# Side-chain substitutions in a minibinder against 2-dehydropantoate 2-reductase

How can a small protein cover a patch of hydrophobic side chains while accommodating the polar and charged groups around it? That is the problem posed by this largely helical site on 2-dehydropantoate 2-reductase from Pseudomonadota. All structures and binding outcomes here are computed predictions, not laboratory measurements.

Target sequence: METLGESKPLRLLFVGAGGVGAYYAARLIGGGNSVLLMARGSHLEALRQDGLRVEHNHFSFQEPVCAVDEVTLQSDYRCGDFDAVVLTLKSQDTANWLGSTSAWLDSASTPILSLQNGVENEGVLANLLGAQRVVGGLAVRIGAHIVSPGCVKAQGLGQIVLGAWPNSVVNGGLQGLVKRLADAFNASGIPTRAVANIRHELWKKLLVNNGVNPLSALTRRDTGFLTKHPHYRQVIYAAMQEVAAVSSADDVVLSQSDVDEMFKLICEFDPIKTSMLVDLEKGRPLELDAISGSVLRRAERLGIDTPVTALIHSMLSS

Starting binder: MEELERVLREKAEKSTAREIVDFFREFRNTPWYQNRPLDHPDVQAVLLVFIFYLVKHAREEAQ

The two are predicted to dock like this:
């Protein structure tokens, strides 16, 4: 006589084995889920030979993992082999991957969860694959990067918010998967909220990302310095207000209360280096287009001025 | 450098927020800016002039 309830591990593909992707993959493997990592180059070689190592203040992982390149993914697996695809690529890499794998993605109805920064990823996925396949997601309070091939360092609680994109009213058919994802992430030690309006939450995160990330990269300062500085603090707030001014381009209303709440949040949490500053320090491309670029495109569409965002974007683009 | 910073402050003070953005877009095309890395101390000082006056004027214009 068995006393165990049903256990339904997820079968997940992680597209992107960089810092954030590898960290969450390691958590989910530790929670008993089946995870395949897509990776490239020396990082892939190390993952295959030595497994994945993750260092975090409250979690450590050193185990063999399953990893493939894009060619092997498409030849040896079907999209339908997975319960979900989790997309963690940097925004600048997404278009190439979608272009090279569109037939493979189209071969099944497998949902795709984006954990990428920015507000445009889910719309691109929905246009390519159909809205019924799109789970929106975001991660907060997570810093992670590859320190050497196969080895990732991560910091922060790494909370996830996810939901059927754009919301559960429009896309109610994914509610079962959304619950399975949230349950599996929480059981794996990843604090996760399933929400009814994920697009609104993505825009709330953009308030912070646009307010802080470009300025942090420009000044080479962490969030603690910037939020406590009497002048940079005002720059952050002004850039956040500009996000709210353009959110209606995506049928999102960000109230003054939303702006003030997120401003209070960024001022109160522990200092971190933003991912954009980390990328700058490592000589990597910045995700500027996905953050400030998305604001500027919507400002142009609406005929609205966003001068703080425009200035800082221009300073970083040269 | 002191002269450049002074000229930039005088022009920025007389400008609207939108004009400051346009002014920077012209300024970044100068040989002075193009030939220096972003982390150069003189570049950082100039960027702060643009940012400071932009935020000051944007707040005043919104009131």
């Amino acid at each position: 006589m068995e006393t165990l309830g049903e256990s339904k591990p997820l079968r997940l593909l992680f597209v992107g084995a960089g810092g954030v992707g590898a960290y969450y993959a390691a958590r989910l493997i530790g929670g008993g889920n089946s995870v395949l990592l897509m990776a490239r180059g020396s990082h892939l070689e190390a993952l295959r030979q030595d497994g994945l190592r993750v260092e975090h203040n409250h979690f450590s992982f050193q185990e063999p993992v399953c990893a493939v390149d894009e060619v092997t993914l498409q030849s040896d697996y079907r999209c339908g082999d997975f319960d979900a695809v989790v997309l963690t690529l940097k925004s600048q890499d997404t278009a190439n991957w979608l272009g090279s794998t569109s037939a493979w993605l189209d071969s099944a109805s497998t949902p795709i969860l984006s954990l990428q920064n920015g507000v445009e990823n889910e719309g691109v996925l929905a246009n390519l694959l159909g809205a019924q396949r799109v789970v929106g997601g975001l991660a907060v309070r997570i810093g992670a990067h590859i320190v050497s091939p196969g080895c990732v360092k991560a910091q922060g609680l790494g909370q996830i918010v996810l939901g059927a994109w754009p919301n559960s009213v429009v896309n109610g058919g994914l509610q079962g998967l959304v619950k399975r994802l949230a349950d599996a992430f929480n059981a794996s030690g990843i604090p996760t909220r399933a929400v009814a309006n994920i697009r609104h939450e993505l825009w709330k995160k953009l308030l912070v990302n646009n307010g802080v990330n470009p300025l942090s990269a420009l000044t080479r300062r962490d969030t603690g310095f910037l939020t406590k500085h009497p002048h940079y603090r005002q720059v952050i707030y002004a850039a956040m207000q500009e996000v709210a001014a353009v959110s209606s381009a995506d049928d999102v209303v960000l109230s003054q209360s939303d702006v003030d709440e997120m401003f209070k949040l960024i001022c109160e949490f522990d200092p971190i280096k933003t991912s954009m500053l980390v990328d700058l320090e490592k000589g990597r491309p910045l995700e500027l287009d996905a953050i400030s670029g998305s604001v500027l495109r919507r400002a142009e569409r609406l005929g609205i001025d966003t001068p703080v965002t425009a200035l800082i974007h221009s300073m970083l683009s040269s | 450098m002191e002269e450049l910073e002074r000229v930039l402050r005088e022009k920025a003070e007389k400008s609207t927020a939108r004009e400051i953005v346009d002014f920077f877009r012209e300024f970044r095309n100068t040989p002075w800016y193009q030939n220096r890395p972003l982390d150069h101390p003189d570049v950082q000082a100039v960027l702060l002039v643009f940012i400071f006056y932009l935020v000051k004027h944007a707040r005043e214009e919104a009131q």

The binder has 63 residues, and every residue numbered above 200 is the target's. Each variant is made from, and compared with, the best design so far, called the parent sequence. Only substitutions that improve on it are carried forward.

## F50D

Phe50, in binder helix 4, rests against the target's Met315. Does an aspartate here give tighter binding?

No, predicted binding is far weaker, and the binder cannot be placed reliably. Burying a charge beside methionine is probably too costly.

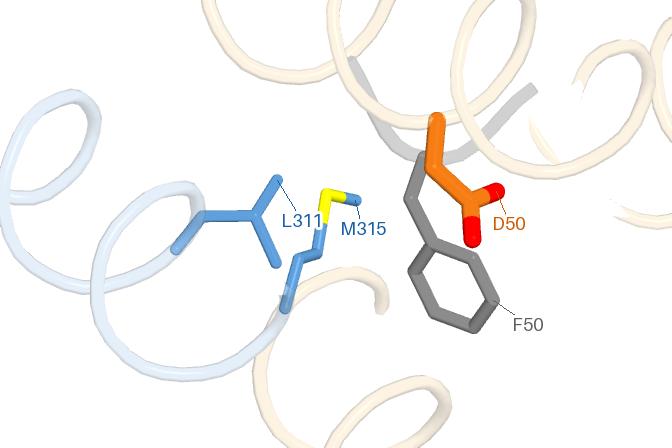
F50D near Leu311 and Met315, with the old side chain gray, the new one orange and target residues blue. In every panel, a dashed line is a polar contact in that particular model; the text follows the consensus of the predictions, so the two can differ.

## L38F

Leu38, in a binder loop, lies against Leu218. How does phenylalanine alter recognition?

Predicted recognition worsens sharply. The ring only grazes Leu218 and Arg220, which suggests that its rigid bulk fits poorly here.

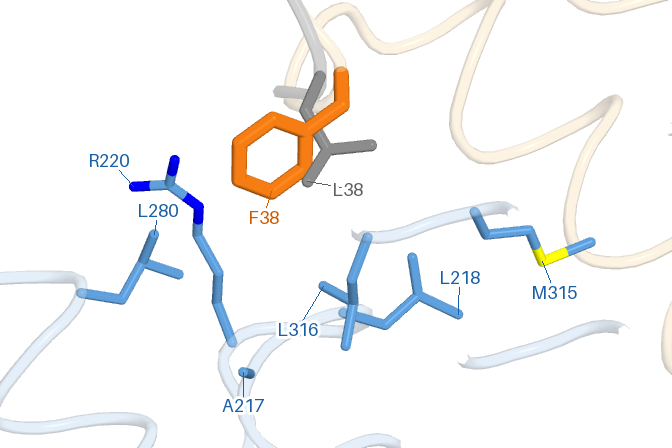
L38F with target residues including Leu218 and Arg220.

## Y33T

Tyr33, in binder helix 3, just brushes Met315. Does threonine improve binding, or is it a liability?

It is a severe predicted liability, leaving the binder's placement uncertain. So slight a contact does not explain the loss; the tyrosine may support the binder's own fold.

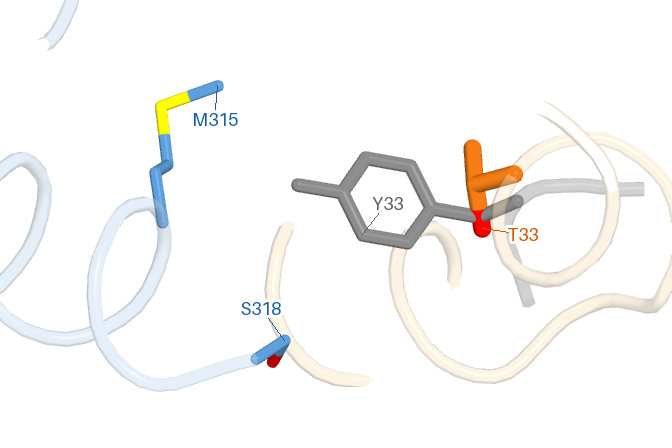
Y33T near the target's Met315 and Ser318.

## F52I

Phe52, in helix 4, leans on His231. Does the isoleucine variant bind more tightly?

Yes, predicted binding is far tighter, and F52I enters the parent sequence. Ile52 meets the same histidine, so the contacts do not explain the gain.

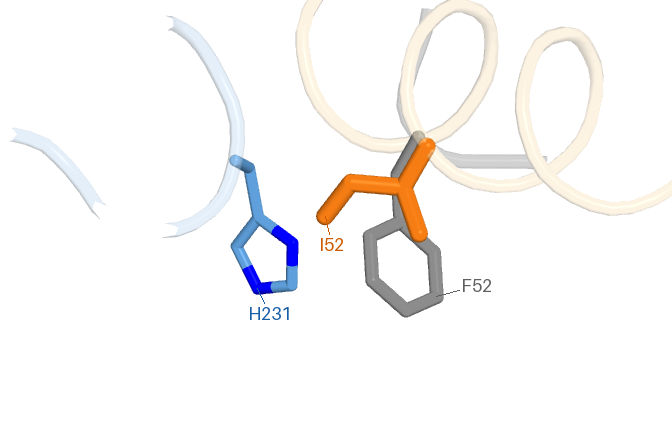
F52I beside the target's His231.

## F24R

Phe24, in binder helix 2, covers Leu311, Ser314 and Met315. What does arginine do to recognition?

Modelled recognition becomes much worse, and no dependable binding arrangement emerges. This mostly nonpolar patch probably cannot compensate a charge for the water it loses.

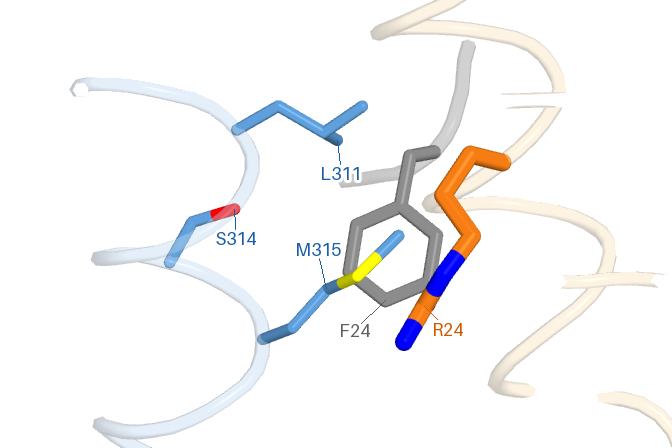
F24R with the target's Leu311, Ser314 and Met315.

## I51L

Ile51, in helix 4, contacts Val235 and Met315. Is leucine a help or a liability?

It improves predicted binding and joins the parent sequence. Leu51 keeps both contacts and adds Leu311 and Ile312, while binder Val55 gains Ala238. Moving the branch one carbon outward apparently fits the same volume better between the target's helices.

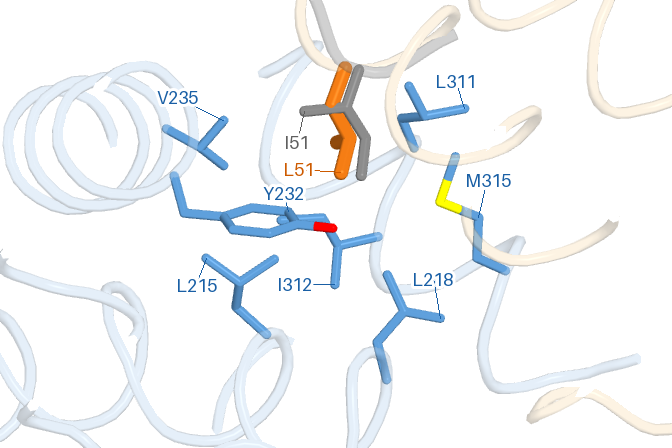
I51L among target residues including Val235, Leu311, Ile312 and Met315.

## F24Y

Phe24 still lies across Leu311, Ser314 and Met315. Does tyrosine tighten binding?

No, predicted binding is essentially unchanged, so phenylalanine stays. Tyr24 covers the same residues, suggesting that an uncharged ring supplies what arginine cannot.

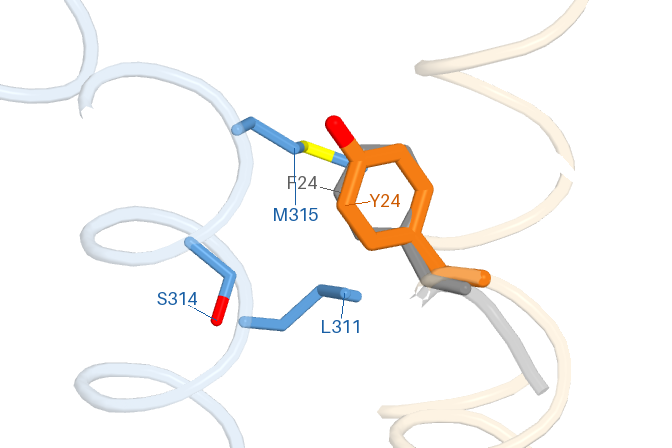
F24Y against the target's Leu311, Ser314 and Met315.

## I52Y

Ile52 sits against His231. How does tyrosine affect recognition?

Computed recognition is about the same, and Tyr52 also meets His231. A simple dislike of rings is therefore unlikely to explain the earlier gain from replacing phenylalanine.

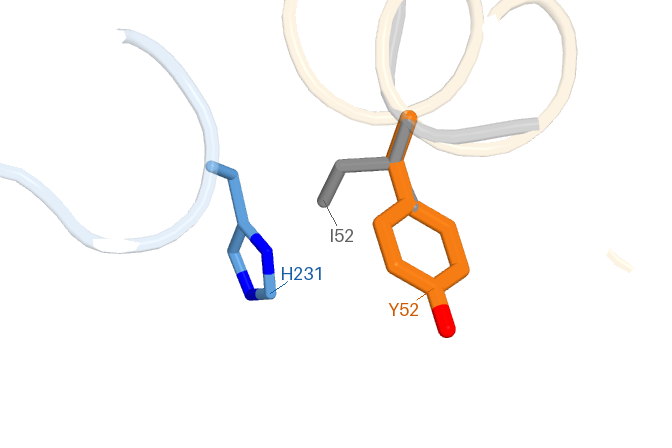
I52Y beside the target's His231.

## L54V

Leu54, in helix 4, touches Pro307, Val308 and Leu311. Does the shorter valine help or hinder?

It improves predicted binding and is carried forward. Val54 keeps those partners, while binder Val21 gains Ala310 and Leu311, and binder Arg28 gains a hydrogen bond to the Ser317 backbone. The smaller side chain may let helix 2 settle closer to the target.

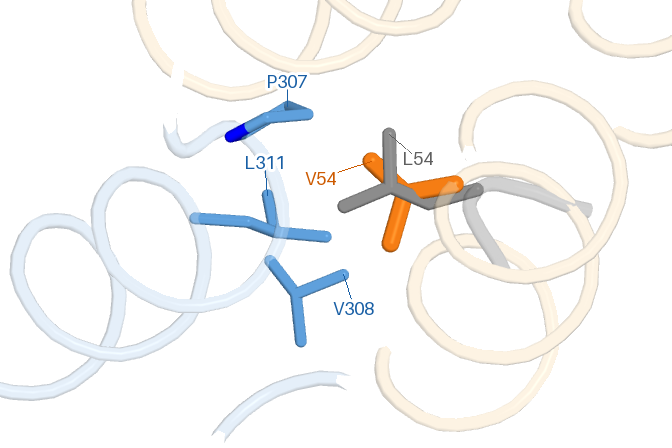
L54V with the target's Pro307, Val308 and Leu311.

## L48V

Leu48, in helix 4, rests on Tyr232. Is binding tighter with valine?

No, the prediction hardly moves. Val48 still reaches Tyr232, so leucine's extra carbon seems dispensable.

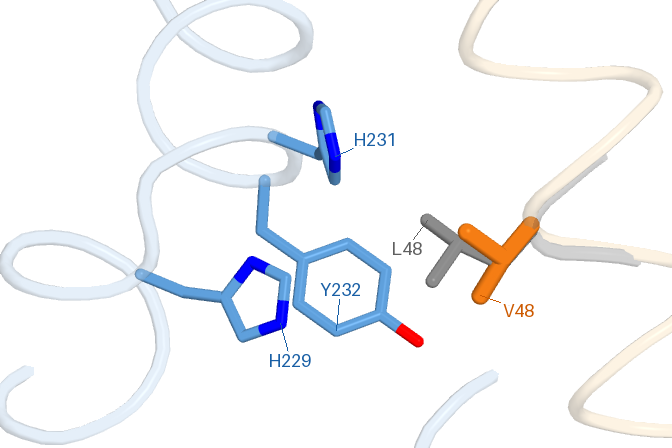
L48V near the target's His229, His231 and Tyr232.

## R28K

Arg28, in helix 2, hydrogen-bonds to the backbone of Ser314 and Ser317. How does lysine change recognition?

Predicted recognition holds steady. Lys28 keeps those bonds and adds one to the Ser314 side chain, while binder Arg25 loses its bond to that serine. Gain and loss may cancel.

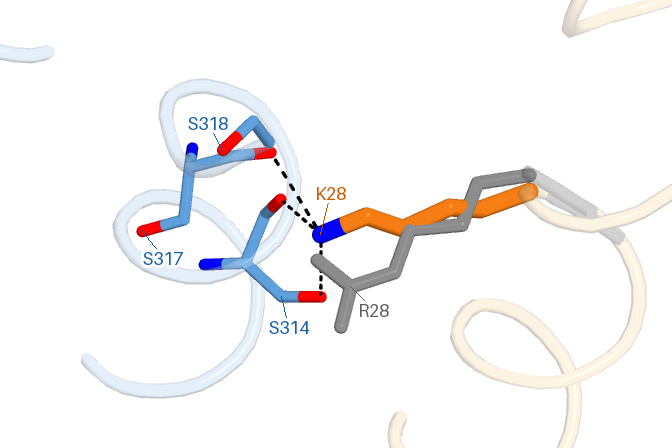
R28K with the target's Ser314, Ser317 and Ser318.

## I52K

Ile52 offers His231 a nonpolar surface. Is a charged lysine an improvement or a liability?

Neither; it is predicted to be neutral. Lys52 also lies against His231, perhaps using its hydrocarbon stem while the charge stays in water.

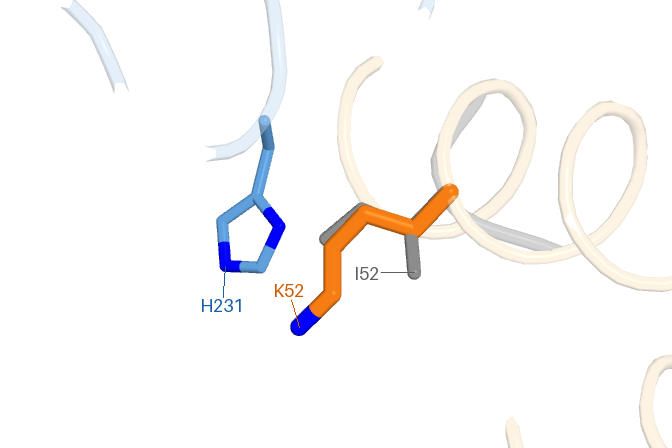
I52K beside the target's His231.

## L38D

Loop residue Leu38 contacts Leu218. Does the aspartate variant hold the target more tightly?

No, modelled binding is much the same. Asp38 gives up Leu218 and only skims Arg220. Phenylalanine's penalty thus seems due to bulk more than lost packing, although it arises in an earlier parent sequence.

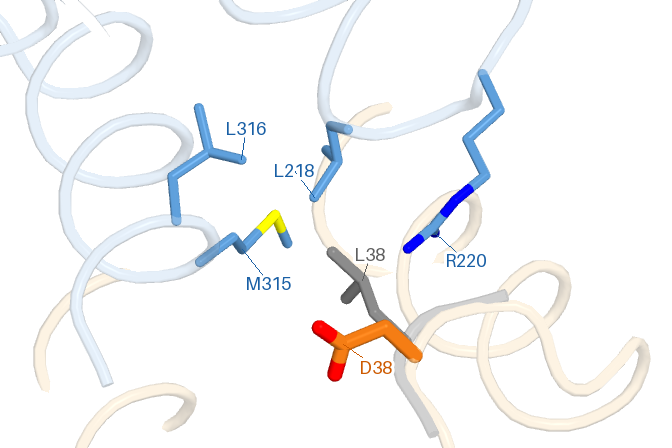
L38D with target residues including Leu218 and Arg220.

## R18V

Arg18, in helix 2, forms a salt bridge with Asp305 in a target loop. How does valine alter recognition?

Predicted recognition is essentially unchanged. Val18 touches Asp305 but cannot pair with its charge. The bridge probably adds little, as is common where water competes for both partners.

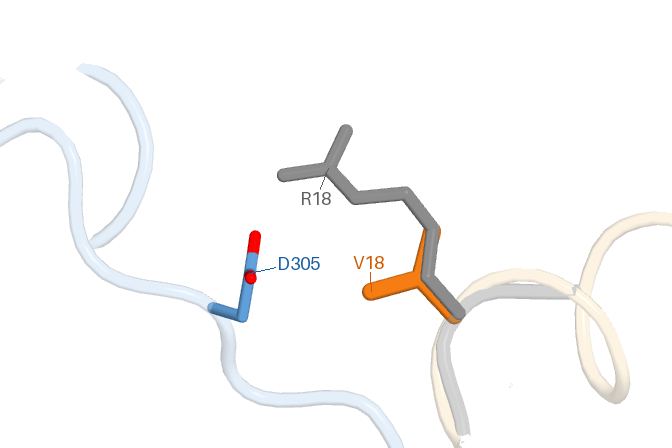
R18V beside the target's Asp305.

## R25M

Arg25, in helix 2, hydrogen-bonds to Ser314. Does methionine benefit binding or harm it?

Neither, according to the prediction. Met25 makes only glancing contact with Ser314, suggesting that the hydrogen bond is expendable.

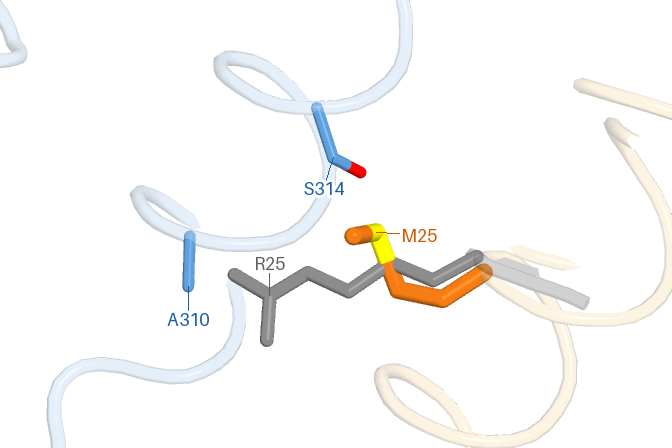
R25M near the target's Ala310 and Ser314.

## Q44Y

Gln44, in helix 4, hydrogen-bonds to the Leu218 backbone. Does tyrosine make binding tighter?

No, computed binding stays about level. Tyr44 instead lies against Thr219 and bonds to its backbone, apparently an even trade.

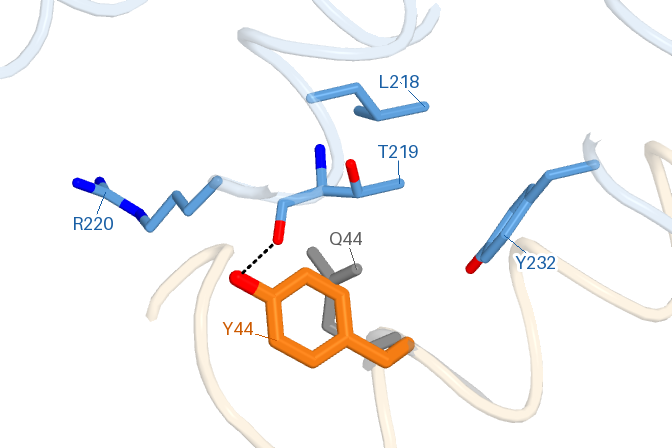
Q44Y with target residues including Leu218 and Thr219.

## R28H

Arg28 bonds to the backbone at Ser314 and Ser317. What happens to recognition with the shorter histidine?

Predicted recognition barely changes. His28 loses those bonds and rests against Ser318. Either the new contact compensates or the bonds contribute little.

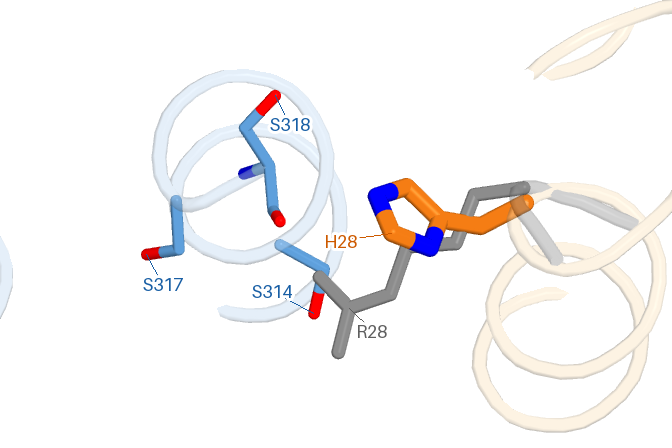
R28H with the target's Ser314, Ser317 and Ser318.

## F52I+I51L+L54V

Which design ranks best overall? It is F52I+I51L+L54V, which has a confidently modelled interface and is predicted to bind far better than the starting binder.

Final sequence: MEELERVLREKAEKSTAREIVDFFREFRNTPWYQNRPLDHPDVQAVLLVFLIYVVKHAREEAQ

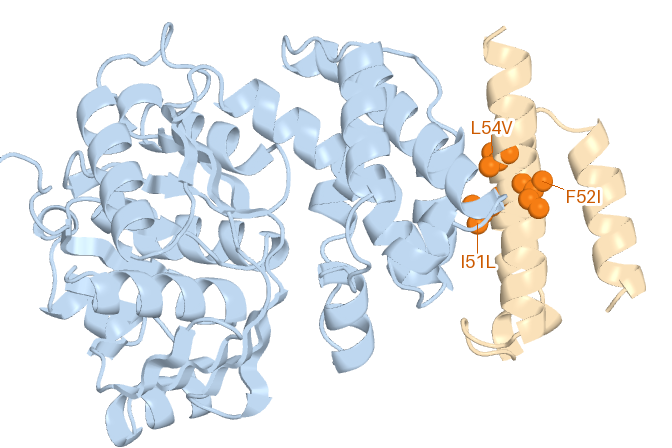
The whole final complex, with the target pale blue, the binder pale orange and the side chains of Leu51, Ile52 and Val54 as orange spheres.

What does this target want from a binder?

The predictions favor an uncharged, closely fitting core over the target's Leu311 and Met315 and their neighbors Val235, Pro307 and Val308. On the binder, that means phenylalanine or tyrosine at 24, phenylalanine rather than aspartate at 50, leucine over isoleucine at 51, and valine over leucine at 54. Val21, Leu47 and Val55 extend this hydrophobic face, though no variant tests them.

Around the core, the predictions are more permissive. Position 52 does much better with isoleucine than with phenylalanine, yet tyrosine and lysine match isoleucine. Position 48 accepts leucine or valine. The polar contacts at 18, 25, 28 and 44 can be exchanged or lost one at a time with little predicted effect.

The substitutions to avoid, by these predictions, are those that put charge into the core at 24 or 50, a bulky phenylalanine at 38, or threonine in place of Tyr33, which matters despite scarcely reaching the target.